# Side-chain swaps in a minibinder against a RelE/ParE toxin

The target is a type II toxin-antitoxin system RelE/ParE family toxin.

Target sequence: MSGEYQTLDFTVTFLETFAAKDFAAADRKAILKALRLLDMNEQHPSLRVHKLEGDRAGSWSASASASASLRLVFERVGERRKRLLTCSKHYDR

Starting binder, the first template: SNKLSKEDKEILIEMANANIKFLMNEKEDLLQEYKEVKDKDPELGKETFDEAKRKVRHAKALQKVIKKIEAA

Structure prediction before any mutation:
Amino acid sequence: MSGEYQTLDFTVTFLETFAAKDFAAADRKAILKALRLLDMNEQHPSLRVHKLEGDRAGSWSASASASASLRLVFERVGERRKRLLTCSKHYDR
Amino acid sequence: SNKLSKEDKEILIEMANANIKFLMNEKEDLLQEYKEVKDKDPELGKETFDEAKRKVRHAKALQKVIKKIEAA
């Protein structure tokens, strides 16, 4: 319960994006659930964690919804930490 | 409305506060390392101190975002 989020680093951009974007309430709850899961077990299959292609070297993606319409983009920092860069709805990009 | 709900604000602030606490703990560890090395290796001492300052700056930036979120 308390002491969660031990492996997550937040950026100002991530917090502002999550707070400011026009997410539906269900999407926000899905993102928060995905953050807890990413912290506790980044290998969980529902997250579909994978490295992003192209010019995003060092960036990774985790799915926040079954439809993969919601994404967390993060980078790995040191051995255990994940720095959250943005959360978004997507259109295959 | 698509406003951030009170419940979701509280969860987001909890996550951000956990990160702030972690950053401040890291700053304390770096300051202890600084004390141990500053006279032996002044260049490493400066790098270590500058890293501690970056942790504080990051924590302060997160606190500022939290205040904006609370006001919205």

All structures and outcomes here are computed predictions, with no experimental confirmation.

## Phenylalanine 22 to tryptophan, isoleucine 69 to tyrosine

Phe22, in the binder's first helix, touches target Arg81; Ile69, in the second, touches target Ala19. Carrying both swaps, the binder is predicted to be weaker than the template.

Both contacts survive, and the new rings reach target Gln6 and Glu16. However, binder Asp8 loses its salt bridge to target Lys29, which may outweigh those additions.

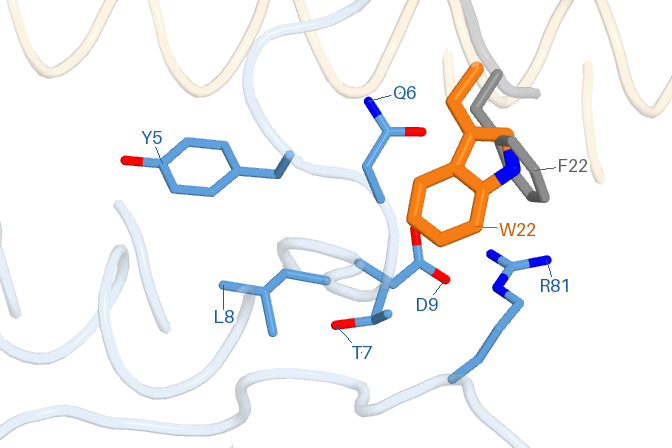
Phenylalanine 22 to tryptophan near target Gln6 and Arg81, with the old side chain gray, the new one orange and target residues blue. These views use one predicted model apiece and draw its polar contacts as dashes; only those that persist from model to model count as bonds in the text.

## Aspartate 39 to glycine, valine 65 to glycine

Binder Asp39 makes no lasting target contact, while Val65, in the second helix, rests against target Val12, Leu15 and Glu16. This mutant gives a predicted affinity loss.

Gly65 only grazes target Leu15. Glycine offers little packing and tends to loosen helices, so either swap could be costly in this template.

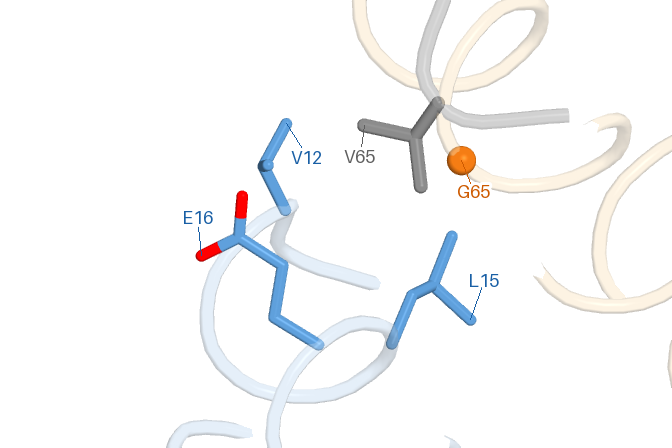
Valine 65 to glycine beside target Val12, Leu15 and Glu16.

## Alanine 16 to valine

Ala16, in the binder's first helix, scarcely reaches target Leu15. In this binder, the swap boosts predicted binding, and the mutant becomes the template.

Val16 nestles against target Phe10 and Leu15. Its two extra methyl groups probably fill spare room on this hydrophobic patch.

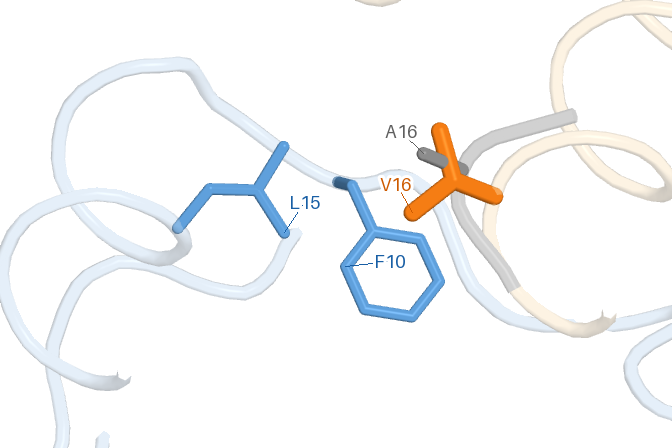
Alanine 16 to valine beside target Phe10 and Leu15.

## Aspartate 8 to proline, methionine 15 to glutamine

In the binder's first helix, Asp8 pairs with target Lys29, and Met15 lies among target Tyr5, Phe10, Leu32 and Leu35. With these swaps, the binder is expected to be far weaker than the template.

The binder shifts and the salt bridge disappears. Gln15 hydrogen-bonds to the target backbone but leaves both leucines. A polar amide probably suits this greasy site poorly, and proline may also strain the helix.

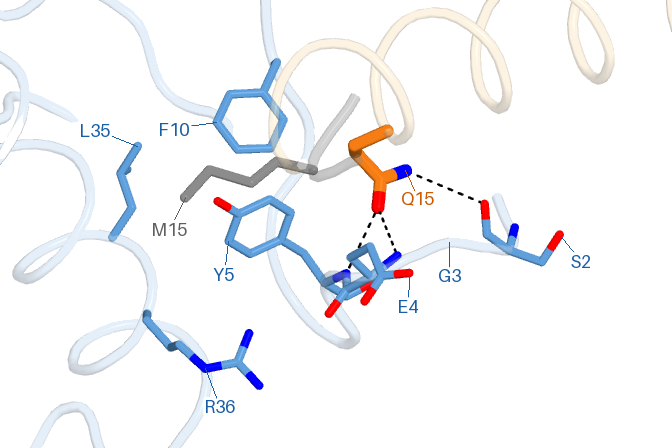
Methionine 15 to glutamine near target Glu4, Tyr5, Phe10 and Leu35.

## Methionine 15 to tryptophan

Here binder Met15, which touches target Tyr5, Phe10, Leu32 and Leu35, changes alone. The result is a large loss of predicted affinity.

Trp15 keeps those partners and hydrogen-bonds to target Tyr5, but binder Glu14 and Asn19 lose packing against target Tyr5 and Asp9, respectively. The rigid ring may fit less comfortably than flexible methionine.

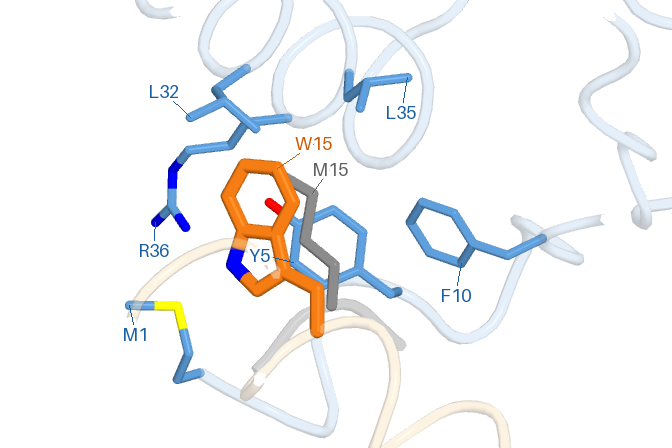
Methionine 15 to tryptophan among target Tyr5, Phe10, Leu32 and Leu35.

## Leucine 4 to proline, glutamine 63 to glutamate

Leu4, in the binder's opening loop, touches target Phe18 and Arg28; binder Gln63 has no stable target partner. Together, the swaps boost modelled binding, and both enter the template.

Pro4 keeps the same partners and Glu63 gains none, so contacts do not explain the gain. Proline may stiffen the loop.

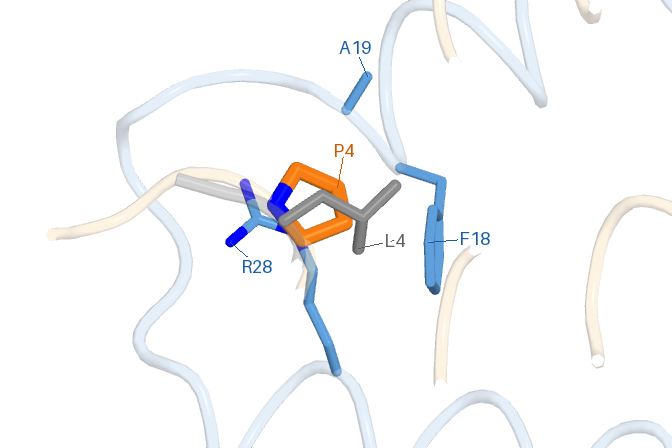
Leucine 4 to proline near target Phe18, Ala19 and Arg28.

## Glutamine 32 to alanine, valine 65 to glycine

Binder Gln32 makes no lasting target contact, while Val65 now meets target Val12 and Leu15. Carrying this pair, the binder is predicted to be about as strong as the template, which stays unchanged.

Gly65 gives up most of that packing, but binder Lys68 forms a salt bridge with target Glu16 and binder Leu12 reaches target Phe10, perhaps compensating.

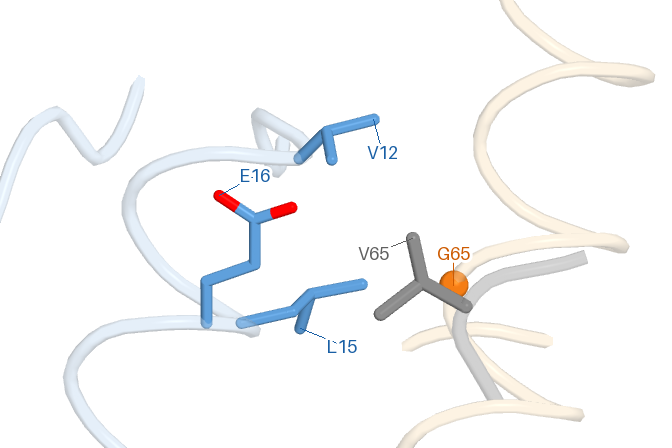
Valine 65 to glycine near target Val12, Leu15 and Glu16.

## Glutamate 14 to arginine, asparagine 19 to serine

In the binder's first helix, Glu14 touches target Tyr5 and sits near the like-charged target Glu4. Binder Asn19 hydrogen-bonds to a target strand, at Asp9 and the Phe10 backbone. This mutant shows a large predicted affinity loss.

Arg14 finds no steady partner, and Ser19 holds target Phe10 but releases Asp9. Serine may be too short to span both, though the swaps are not tested separately.

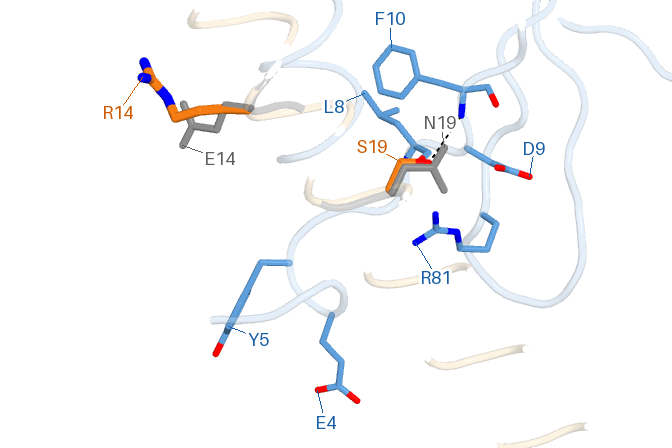
Asparagine 19 to serine and glutamate 14 to arginine near target Glu4, Tyr5, Asp9 and Phe10.

## Asparagine 19 to valine, valine 65 to alanine

Binder Asn19 bonds to target Asp9 and Phe10, while binder Val65 covers target Val12 and Leu15. In this binder, the swaps sharply reduce predicted binding.

Both new residues merely brush the target. Valine's side chain cannot form hydrogen bonds, so losing the link to the strand is a likely cause.

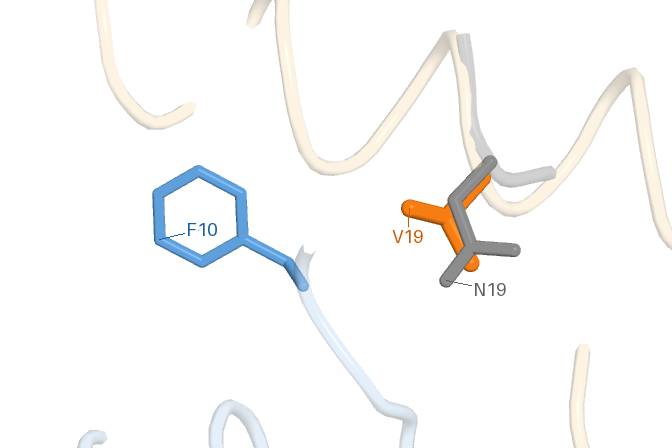
Asparagine 19 to valine near target Phe10, with the old binder overlaid on the new pose.

## Asparagine 2 to serine, isoleucine 11 to tryptophan

Binder Asn2 makes a backbone hydrogen bond to target Arg28, and binder Ile11 leans on target Leu32. With both replaced, the binder is expected to be weaker than the template.

Ser2 bonds backbone to backbone with target Ala26, while Trp11 spreads across target Leu32, Leu35 and Arg36. The binder shifts and its Glu14 leaves target Tyr5, possibly to accommodate the bulky ring.

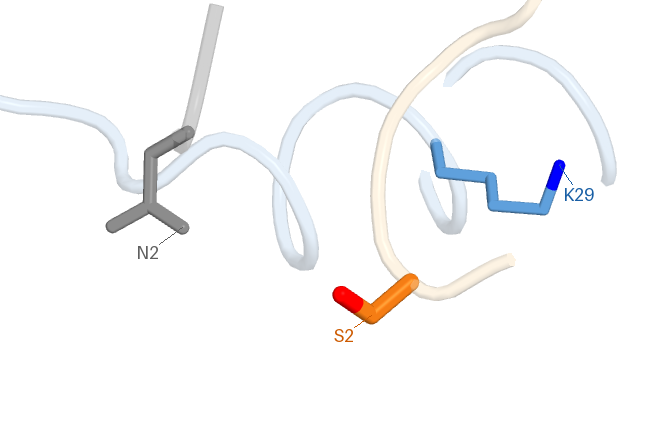
Asparagine 2 to serine near target Lys29, with the old binder overlaid on the new pose.

## Glutamate 14 to tryptophan, valine 65 to isoleucine

Binder Glu14 touches target Tyr5, and binder Val65 touches target Val12 and Leu15. The mutant brings a steep loss in computed affinity.

Ile65 keeps its partners and adds target Glu16, but Trp14 makes no stable contact, and binder Asn19 loses packing against target Asp9. These modest changes do not readily explain so large a drop.

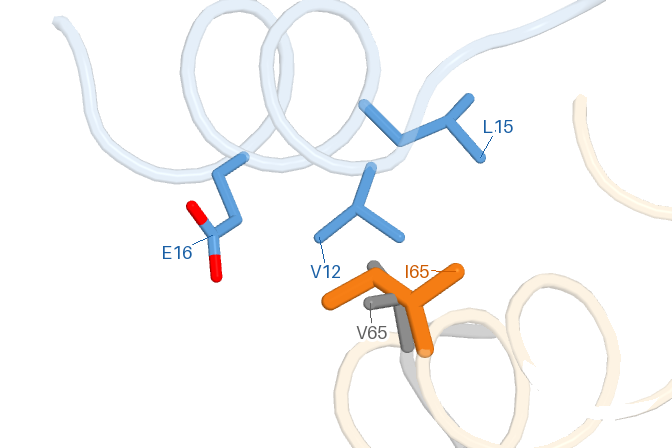
Valine 65 to isoleucine beside target Val12, Leu15 and Glu16.

## Methionine 15 to isoleucine, valine 16 to phenylalanine

Binder Met15 spans target Tyr5, Phe10, Leu32 and Leu35, while its neighbour Val16 meets target Phe10 and Leu15. Carrying these swaps, the binder is predicted to be far weaker than the template.

Ile15 misses target Leu32 and Leu35, Phe16 loses target Phe10, and binder Asp8 loses its salt bridge. Isoleucine probably lacks reach, while phenylalanine may crowd its site.

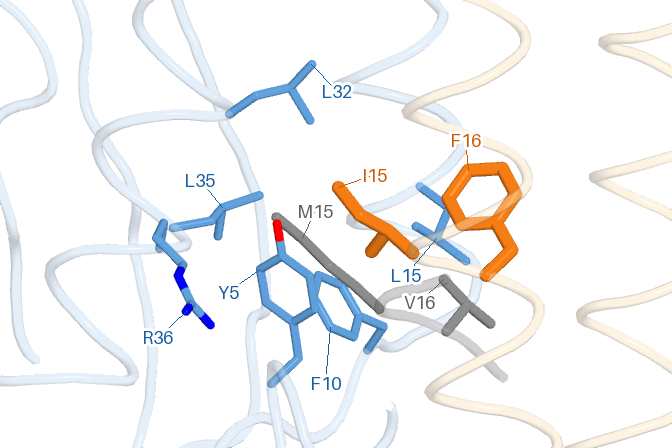
Methionine 15 to isoleucine and valine 16 to phenylalanine among target Tyr5, Phe10, Leu15, Leu32 and Leu35.

## Serine 5 to glycine, glutamate 14 to arginine

Ser5, in the binder's opening loop, grazes target Lys29; binder Glu14 lies against target Tyr5, near Glu4. Predicted affinity comes out about level, and the template is kept.

Gly5 has no steady partner, while Arg14 retains target Tyr5. Relieving the charge repulsion seems to buy little. Arginine's tolerance here also points toward Ser19 as the earlier liability.

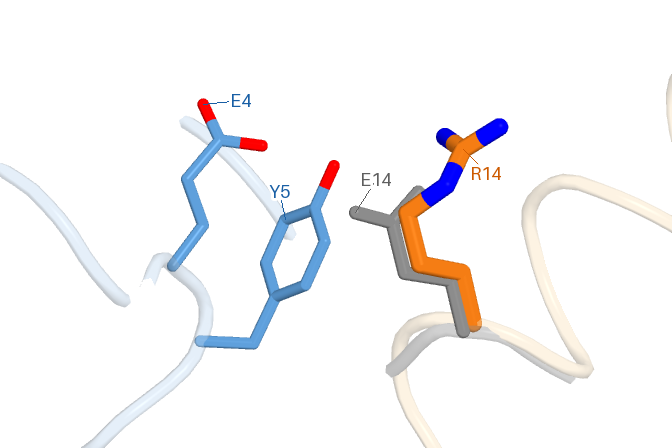
Glutamate 14 to arginine beside target Glu4 and Tyr5.

## Isoleucine 11 to phenylalanine, alanine 18 to tyrosine

Along the binder's first helix, Ile11 touches target Leu32 and Ala18 just reaches target Tyr5. Here the swaps greatly reduce modelled binding.

Phe11 adds target Arg36, and Tyr18 meets target Glu4 and Gln6. Binder Glu14 and Met15 both lose target Tyr5, suggesting that the added bulk displaces existing packing.

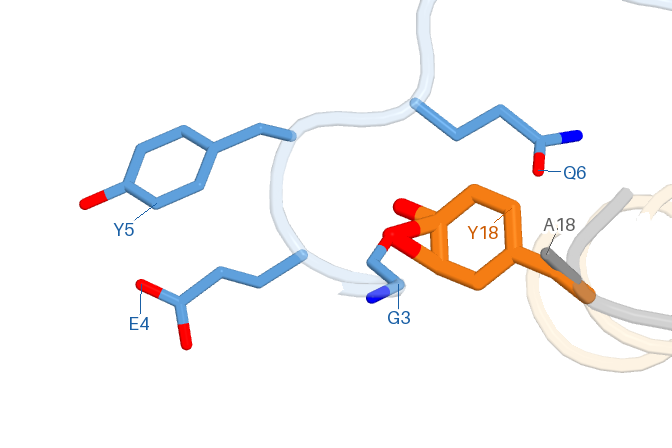
Alanine 18 to tyrosine near target Glu4, Tyr5 and Gln6.

## Glutamate 7 to serine

Glu7, early in the binder's first helix, only brushes target Lys29. With this lone swap, the binder is expected to be far weaker than the template.

Ser7 makes no lasting contact, and binder Asn2 and Pro4 both release target Arg28. Glutamate's charge may help hold this end near the basic patch, although its slight direct contact hardly explains the drop.

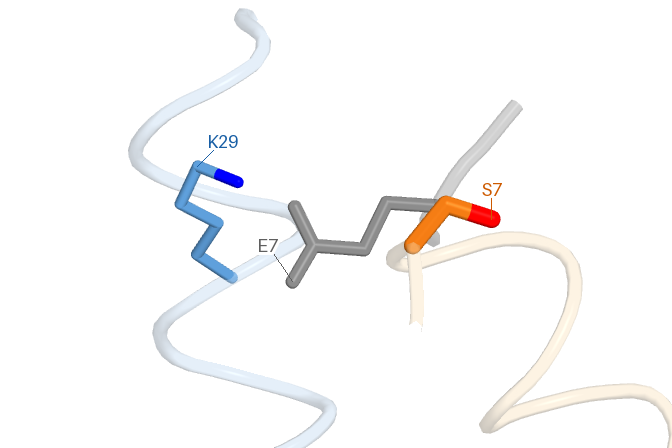
Glutamate 7 to serine near target Lys29.

## Valine 16 to isoleucine

Binder Val16 sits against target Phe10 and Leu15. This mutant gives a predicted affinity loss.

Ile16 keeps target Leu15 but loses Phe10, as phenylalanine did. The site appears sized for valine, with alanine too small and larger residues fitting awkwardly.

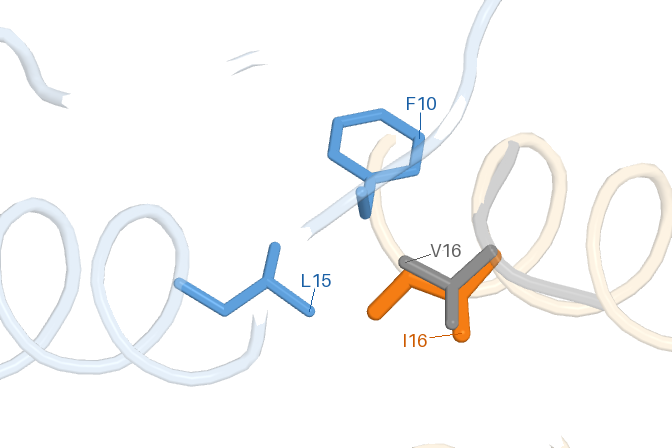
Valine 16 to isoleucine beside target Phe10 and Leu15.

## Valine 65 to glycine, isoleucine 69 to leucine

In the binder's second helix, Val65 touches target Val12 and Leu15, and Ile69 touches target Leu15 and Ala19. In this binder, the pair boosts predicted binding, and both swaps join the template.

Both new residues only skim the target. Elsewhere, binder Lys3 gains a backbone hydrogen bond to target Arg28 and binder Leu12 reaches target Phe10, while binder Met15 loses target Leu32. The binder may settle better overall, but glycine's mixed showing at 65 suggests that the benefit depends on accompanying swaps.

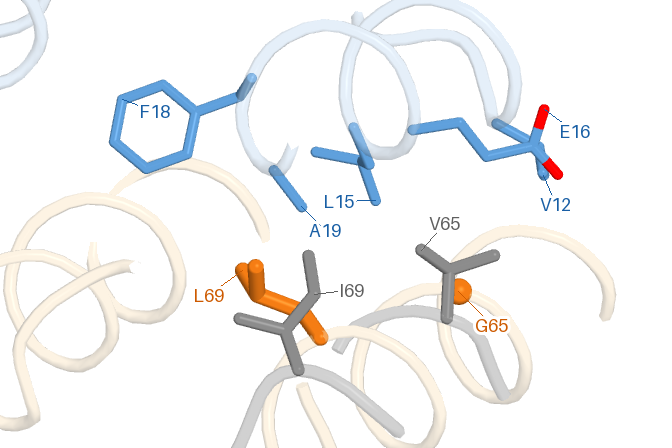
Valine 65 to glycine and isoleucine 69 to leucine near target Val12, Leu15, Phe18 and Ala19.

## The resulting binder

The best design overall: SNKPSKEDKEILIEMVNANIKFLMNEKEDLLQEYKEVKDKDPELGKETFDEAKRKVRHAKALEKGIKKLEAA

It carries Pro4, Val16, Glu63, Gly65 and Leu69. Its predicted binding is far better than the starting binder's, and its interface is modelled with confidence.

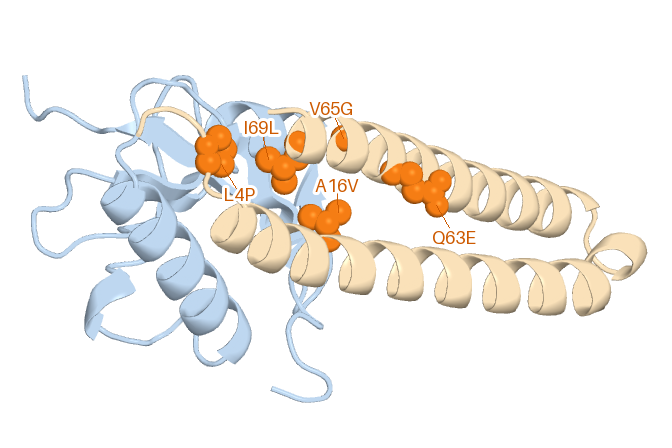
The whole complex, with the target pale blue, the binder pale orange and side chains that differ from the start as orange spheres.

## What this target wants

The predictions favor a first helix that lays moderately sized hydrophobic side chains across target Tyr5, Phe10, Leu15, Phe18, Leu32 and Leu35. On the binder, that means Ile11, Leu12, a long, flexible Met15 and a compact Val16, the only improvement isolated by a single swap.

They also favor polar anchors. Binder Asn19 hydrogen-bonds to target Asp9 and, like binder His58, to the target's Phe10 backbone. The binder's acidic Glu7 and Asp8 suit the region around target Lys29, while its opening loop, with Pro4, holds target Arg28. Binder position 14 can accept either charge, and 65 can be glycine alongside Leu69.

The predictions disfavor replacing binder Glu7, Met15 or Asn19, or enlarging Val16. Every mutant that introduces an aromatic side chain has weaker predicted binding, although most carry a second swap. Preserving the existing fit appears to matter more than adding contacts.